Tuning a nanobody against a VapC family toxin

This site mixes aliphatic side chains with glutamates, arginines and polar loop residues, so a binder has to cover greasy surface without stranding the charges beside it. The target was a VapC family toxin from a type II toxin-antitoxin system of the DPANN group. All structures and rankings here came from computation, and no affinity was measured.

Target sequence: MGYLIDTSILIEIENNNHRIIEEIEKLRHSAETNLFISIFNFCEIYYGAINKNEKNKSKTVERLNEYDLLNTTQKTGKIFCELLCELKKAGKLIPYFDLFIAAIAVENNLTLITGDNHFRNISRLHQVILTI

Starting nanobody: EVQLVESGGGLVQAGGSLRLFCAASGFTLSDSLMAWLRQAPGKRREWVALIFDDGVIVYADSVKDRFTISRDNAKNTVSLQMNSLKPEDTAIYFCARRVGVWRLLWGQGTQVTVSS

The predicted pose of the binder on its target:
Amino acid sequence: MGYLIDTSILIEIENNNHRIIEEIEKLRHSAETNLFISIFNFCEIYYGAINKNEKNKSKTVERLNEYDLLNTTQKTGKIFCELLCELKKAGKLIPYFDLFIAAIAVENNLTLITGDNHFRNISRLHQVILTI
Amino acid sequence: EVQLVESGGGLVQAGGSLRLFCAASGFTLSDSLMAWLRQAPGKRREWVALIFDDGVIVYADSVKDRFTISRDNAKNTVSLQMNSLKPEDTAIYFCARRVGVWRLLWGQGTQVTVSS
């Protein structure tokens, strides 16, 4: 089983948060287990680099390239709409970027590692919520 | 040239002890996150112990209280003291340096065999 790393956790890894790194190593058990990010997580990190006018955006991309990147598919869209309907009925909507990330995780049978409690409202989503 | 060379492996009886060494060249070991990992027959490589550049140490649950990682800055080495060895500790042990976010630079490994 693989892991999809959410933006909140990616930020902590970039800041060399030893506790977060330890938790991820314990979860994946093997150093050879791949870690994934979605195109949306890439966007959030890369936009942050642009917004801060970081001198070496190529290093940001190099670091992100250590993850396996997952794009969207038509199936992602179907799952996103199913989750949106469920959350609307429950009155528990979350931001669309987060909902797309969840849809990718569900589509690919991945466990989402996140610091954001928003995702706990999605029962179809396997997740580990880490305290930041 | 960056190199990691493991040594100290061998055959040991269950309940025994062994000390592994990792000699680093081409970089200052204390500036890097260093790790010991192991690969048992038919299994994927798993982490055993981490030592961060600030000296924080983390152990896998399976070896906690039996194994001790330590660093000798004068010799630019990291070591792994393994006590109360069990047959399930049989593996090739690798010293590794974290060189990216998750990317590791590996040594060749040293075989540890624990007989019952």

Numbering runs sequentially along each chain, with no antibody scheme. Each variant was compared with the template, meaning the best design up to that point.

V56S in CDR2 left the ranking about where it was. Valine only grazed target H18 and serine did the same, so there seemed to be little to lose.

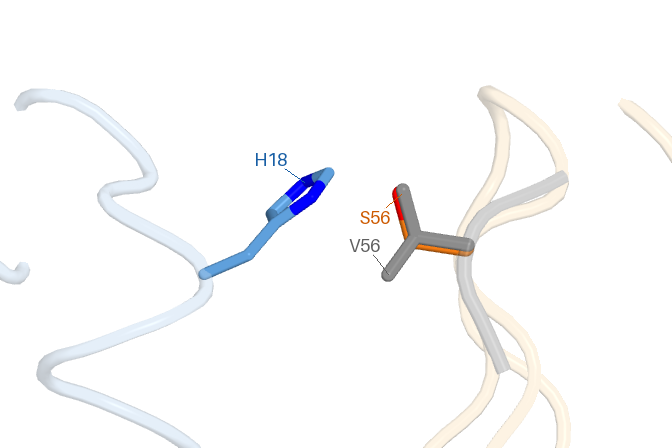
V56S beside target H18, with the old side chain in gray, the new one in orange and target residues in blue. Throughout, dashed lines are the polar contacts of just the one model drawn; the text goes by what most predictions agree on, which may be fewer bonds.

L33N in CDR1 also ranked level with the template. Leucine had no consistent partner, and the asparagine amide merely brushed target N16.

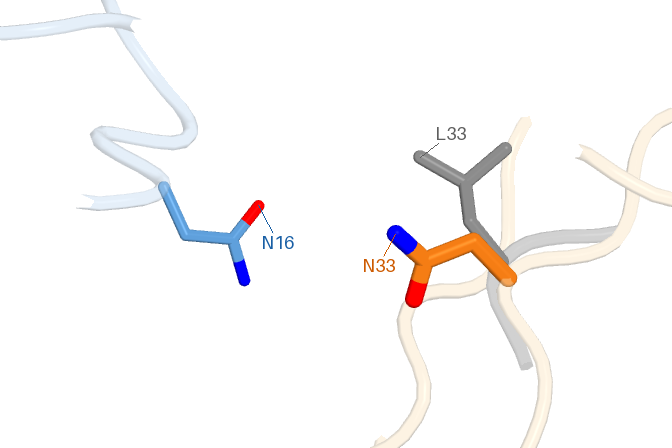
L33N with target N16.

V101L in CDR3 made no real difference. Valine lay against target R63 and E66, whereas the longer leucine reached I13, E14, R63 and Y67, keeping the backbone hydrogen bond to E66. Wider contact brought no predicted benefit, and the starting design remained the template.

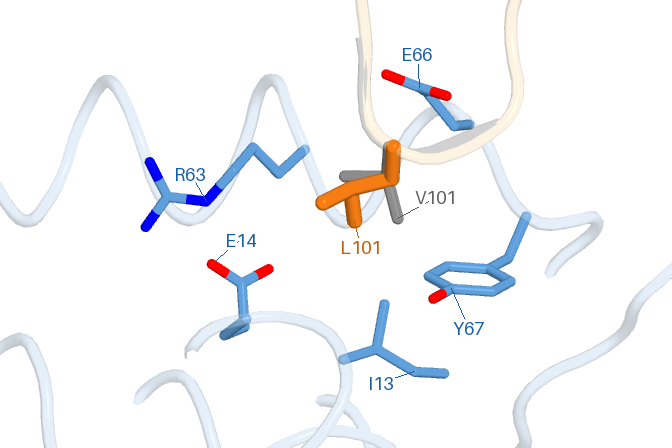
V101L among target I13, E14, R63, E66 and Y67.

R98Y in CDR3 was predicted to bind more tightly and became the template. Arginine had made no lasting contact, while tyrosine hydrogen bonded to target E25. Its rigid ring may have presented a donor to the carboxylate more reliably than the flexible arginine could. Binder W47 also gained a main-chain hydrogen bond with target H29.

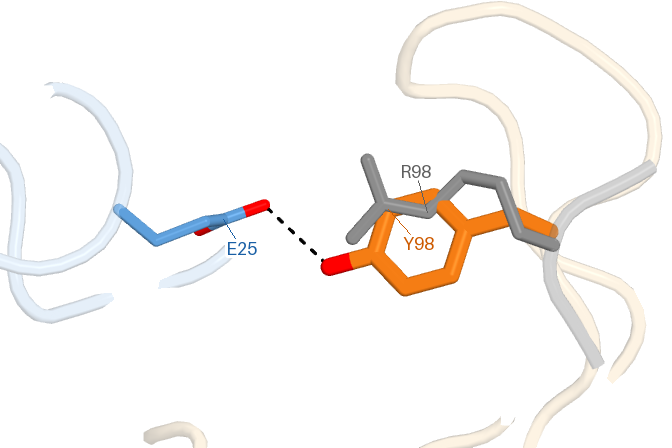
R98Y with target E25.

G100R in CDR3 ranked far lower. Glycine had skimmed target E66, and the variant could not be placed reliably on the target, leaving no contacts to explain the drop. Perhaps the loop, with its sequence at that stage, could not accommodate a large side chain.

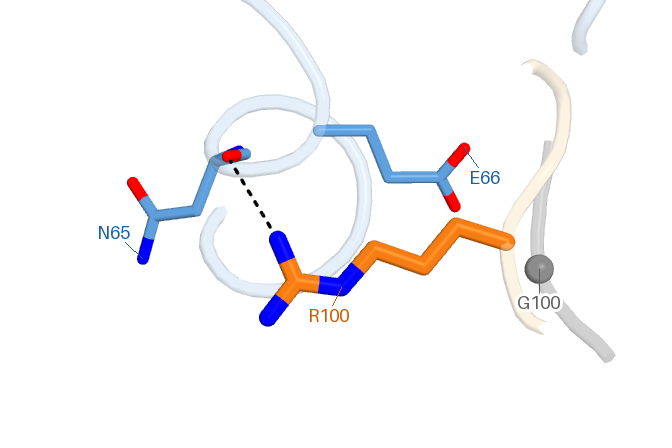
G100R near target N65 and E66.

V101E was predicted to bind more weakly. Glutamate kept the backbone bond to target E66, packed against I13 and R63, formed a salt bridge with R63 and hydrogen bonded to Y67. These contacts look favorable, but they may not have repaid the cost of stripping water from a carboxylate near target I13 and E66.

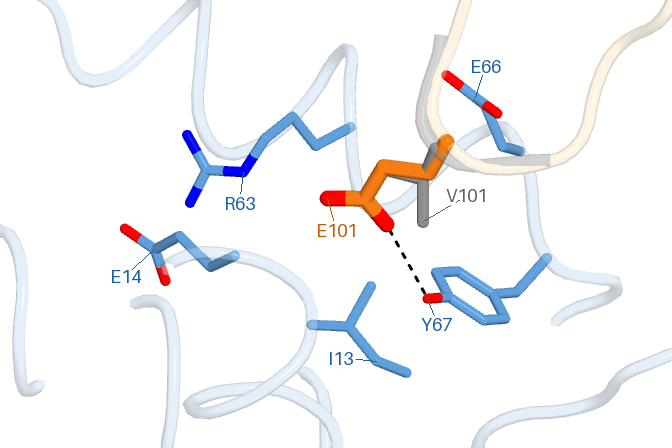
V101E among target I13, E14, R63, E66 and Y67.

L50T+F52M+V101A fell far below the template and gave no trustworthy pose. Binder L50 had rested on target E25, F52 on target H18 and I21, and V101 on target R63 and E66. Trimming all three plausibly removed too much nonpolar surface, though no single mutation can be blamed.

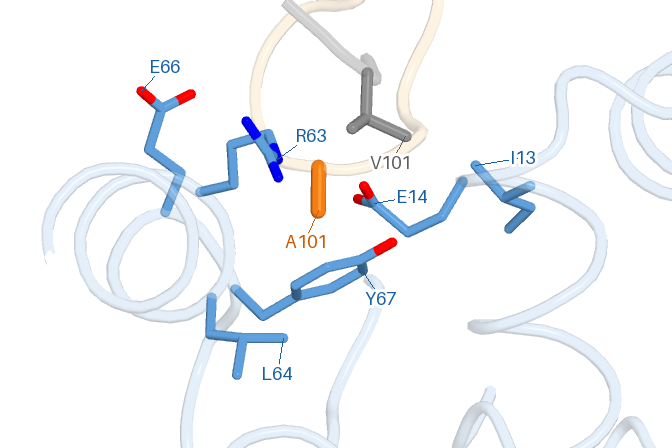
V101A with target I13, E14, R63, L64, E66 and Y67.

F52S+D54S+W102V ranked far lower too, with no dependable placement. It removed the binder's F52 ring, the D54 carboxylate that bonded to target H18, and the W102 indole that spanned target I13, I21, I24, E25, L35 and Y67. Valine could hardly cover that patch, but its effect was not isolated.

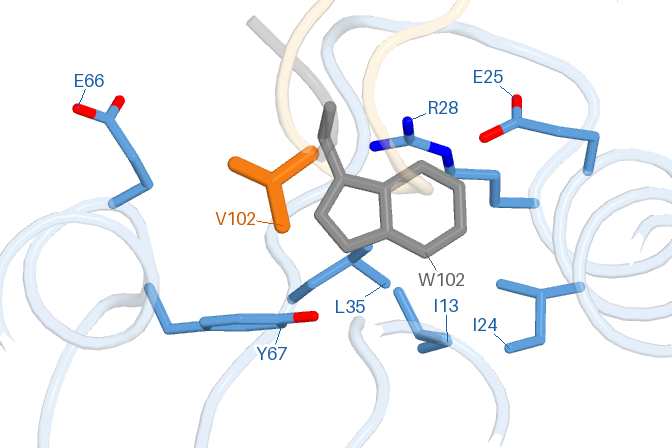
W102V with target I13, I24, E25, R28, L35, E66 and Y67.

F52K alone was predicted to bind far more weakly, and its pose was uncertain. Phenylalanine had offered a flat, neutral face to target H18 and I21. A flexible, charged lysine was presumably a poor partner for the imidazole and the aliphatic side chain.

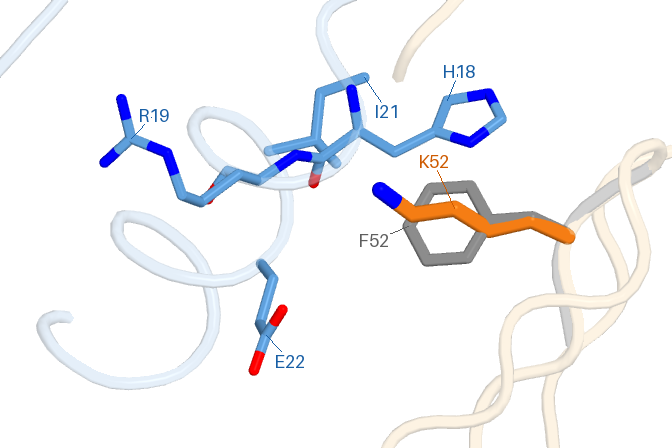
F52K laid onto the earlier design's pose, with target H18, R19, I21 and E22.

S32Y+G100R+R103P ranked higher and was carried forward. Binder position 32 had no stable contact before or after. R100 now lay along target I13, E14, N16 and R63 and hydrogen bonded to the backbone of I13 and E14, despite the nearby positive charge of R63. Binder R103 had packed against target E66 and bonded to it through its backbone, while proline, which has no backbone NH, sat against target A31.

Binder V101 also left target R63 and E66 for I13, I21, I24 and L35, suggesting that CDR3 had settled differently. Since G100R alone had fared badly, its companions, most plausibly the proline, probably allowed a loop shape that made room for arginine.

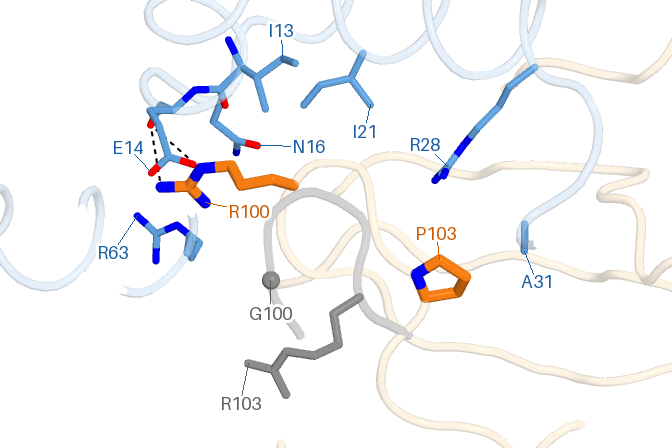
G100R and R103P, with the old binder laid onto the new pose, among target I13, E14, N16, I21, R28, A31 and R63.

T28P in CDR1 ranked about the same as the new template. Neither residue engaged the target, and the loss of packing between binder W106 and target A31 carried no evident cost.

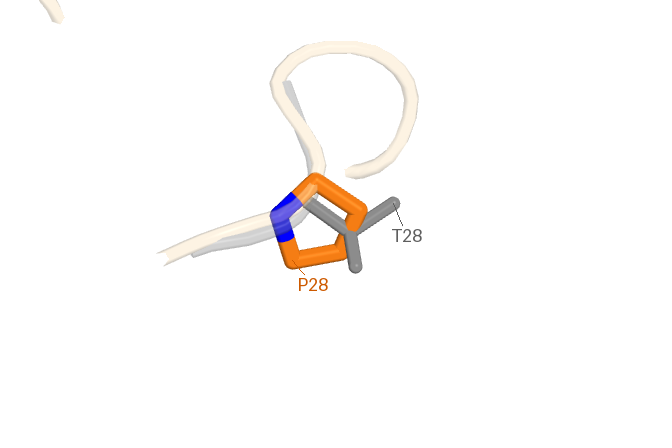
T28P, with no target residue close enough to draw.

With D31S, predicted binding was essentially unchanged. Neither aspartate nor serine held a target contact, so this CDR1 charge appeared unimportant to the interface. Neither this mutation nor T28P was kept.

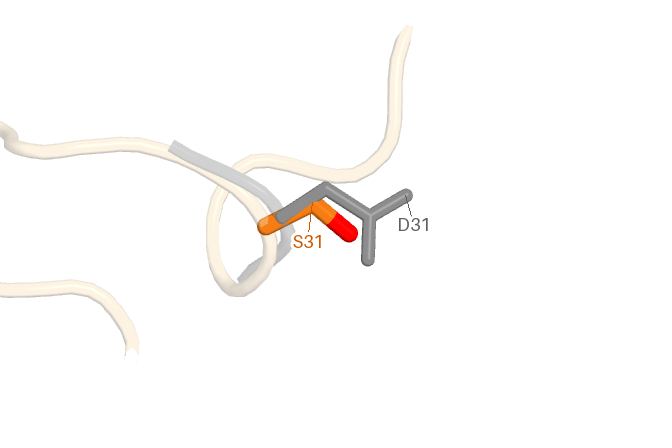
D31S, with no target residue within drawing range.

F52I+D54L+R100I ranked far lower and yielded no reliable complex. The binder lost its ring against target H18, I21 and E22, along with the side chains that hydrogen bonded to H18 and the I13 and E14 backbone. Aliphatic replacements cannot supply those bonds, which may explain part of the combined loss.

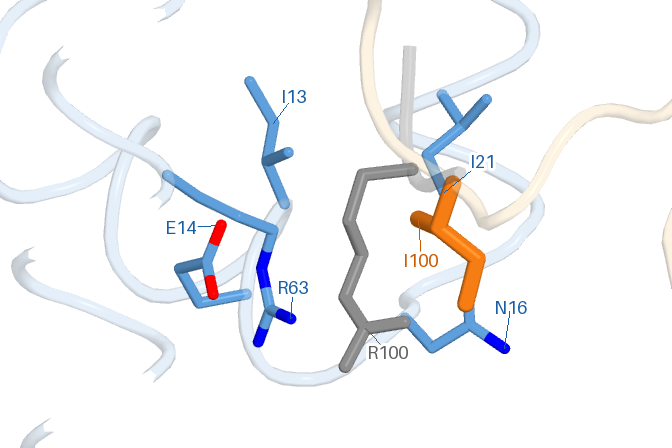
R100I laid onto the earlier design's pose, with target I13, E14, N16, I21 and R63.

L33N, tried on this template, again left the ranking unmoved and was not retained. Leucine had grazed target I21, and asparagine now hydrogen bonded to target N16. Binder D53 also bonded to N16, V56 met target H18, and D61 formed a salt bridge with target K26. However, binder W47 lost its bond to target E25 and its packing on H29, and binder L50 left E25, so gains and losses may have cancelled.

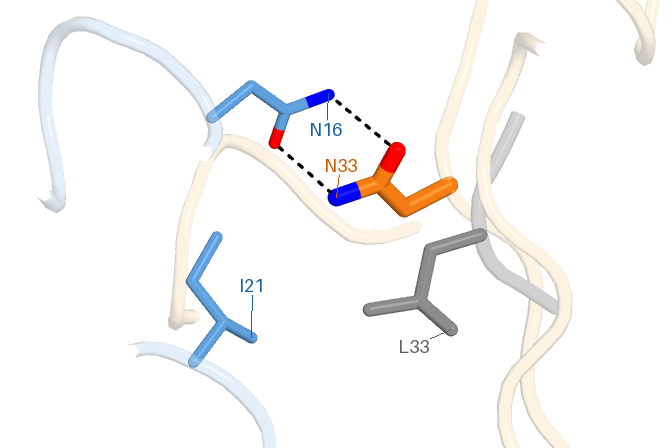
L33N with target N16 and I21.

L33N+V101I+L104S was predicted to bind more tightly and became the template. Binder N33 and D53 again bonded to target N16, which F52 now touched, and the same W47 and L50 contacts were lost. I101 kept valine's packing on target I13, I21, I24 and L35 and its backbone bond to R28, and added E25. S104 largely withdrew from target E66, where leucine had packed. Because L33N alone was neutral, the gain apparently needed at least one CDR3 mutation, perhaps through fuller packing or less grease beside a carboxylate.

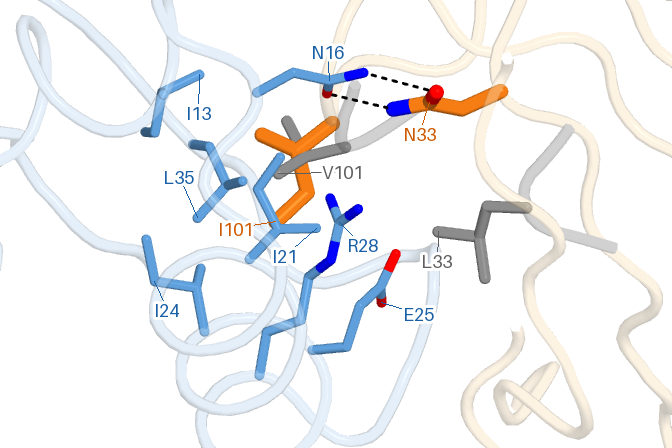
V101I and L33N with target I13, N16, I21, I24, E25, R28 and L35.

V99E in CDR3 ranked higher and was kept. Valine had leaned on target R63 and E66, whereas glutamate only brushed R63. Elsewhere, binder R45 traded its target A31 contacts for a salt bridge with E32, and binder W102 and P103 picked up target E66 and A31, respectively. The local contacts do not explain the gain, although a negative charge might ease repulsion between binder R100 and target R63.

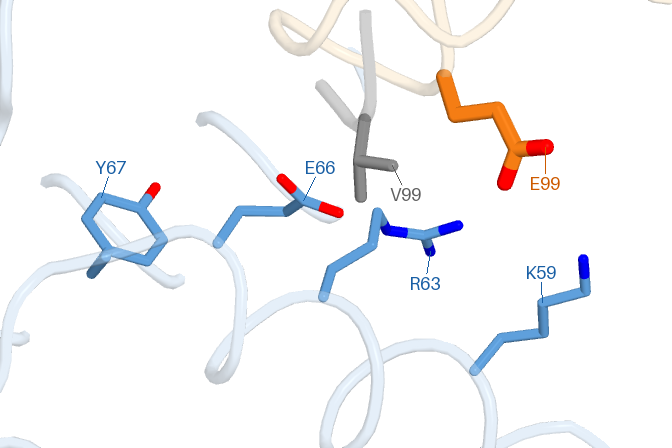
V99E near target K59, R63, E66 and Y67.

E99G+R100N+I101Y was predicted to bind far more weakly. G99 only skimmed target E66. N100 touched target R63 and bonded to E66, giving up arginine's hold on I13, E14 and N16. Y101 lay against target I13, E14, R63, E66 and Y67 but lost isoleucine's contacts with I21 and R28. The loop seemed to have slid back toward E66, and its new hydrogen bonds evidently did not compensate.

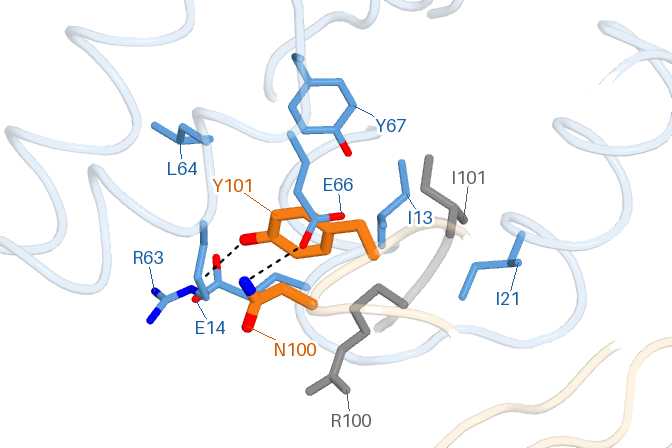
I101Y and R100N with target I13, E14, I21, R63, L64, E66 and Y67.

The best design overall was the V99E variant, carrying S32Y+L33N+R98Y+V99E+G100R+V101I+R103P+L104S. It ranked far above the start, and its interface was predicted with confidence.

Final sequence: EVQLVESGGGLVQAGGSLRLFCAASGFTLSDYNMAWLRQAPGKRREWVALIFDDGVIVYADSVKDRFTISRDNAKNTVSLQMNSLKPEDTAIYFCARYERIWPSLWGQGTQVTVSS

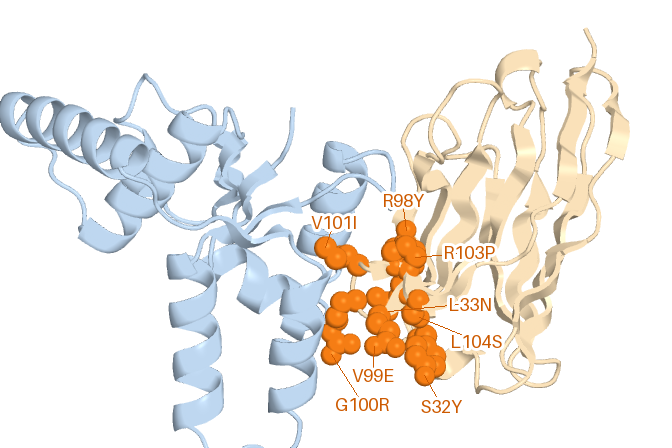
The whole final complex, with the target in pale blue, the binder in pale orange and side chains that differ from the start as orange spheres.

For this target, the predictions favored a nonpolar center ringed by polar contacts. In CDR3, that meant isoleucine at 101 against target I13 and I21, and tryptophan at 102 over target L35, E66 and Y67. Arginine at 100 reached the target E14 backbone, but was favored only once Y32 and P103 accompanied it. In CDR2, an aromatic ring at 52 covered target N16, H18 and I21, while binder N33, D53 and D54 supplied hydrogen bonds to N16 and H18. The framework contributed too, with R44, R45 and W47 holding the target loop from H29 to T33, and binder D61 pairing with target K26.

The predictions disfavored lysine at binder position 52, glutamate at 101 in the earlier loop arrangement, and combinations that stripped out the aromatic rings or replaced R100 once it was seated. Single mutations at the binder's peripheral positions 28, 31 and 56 offered little.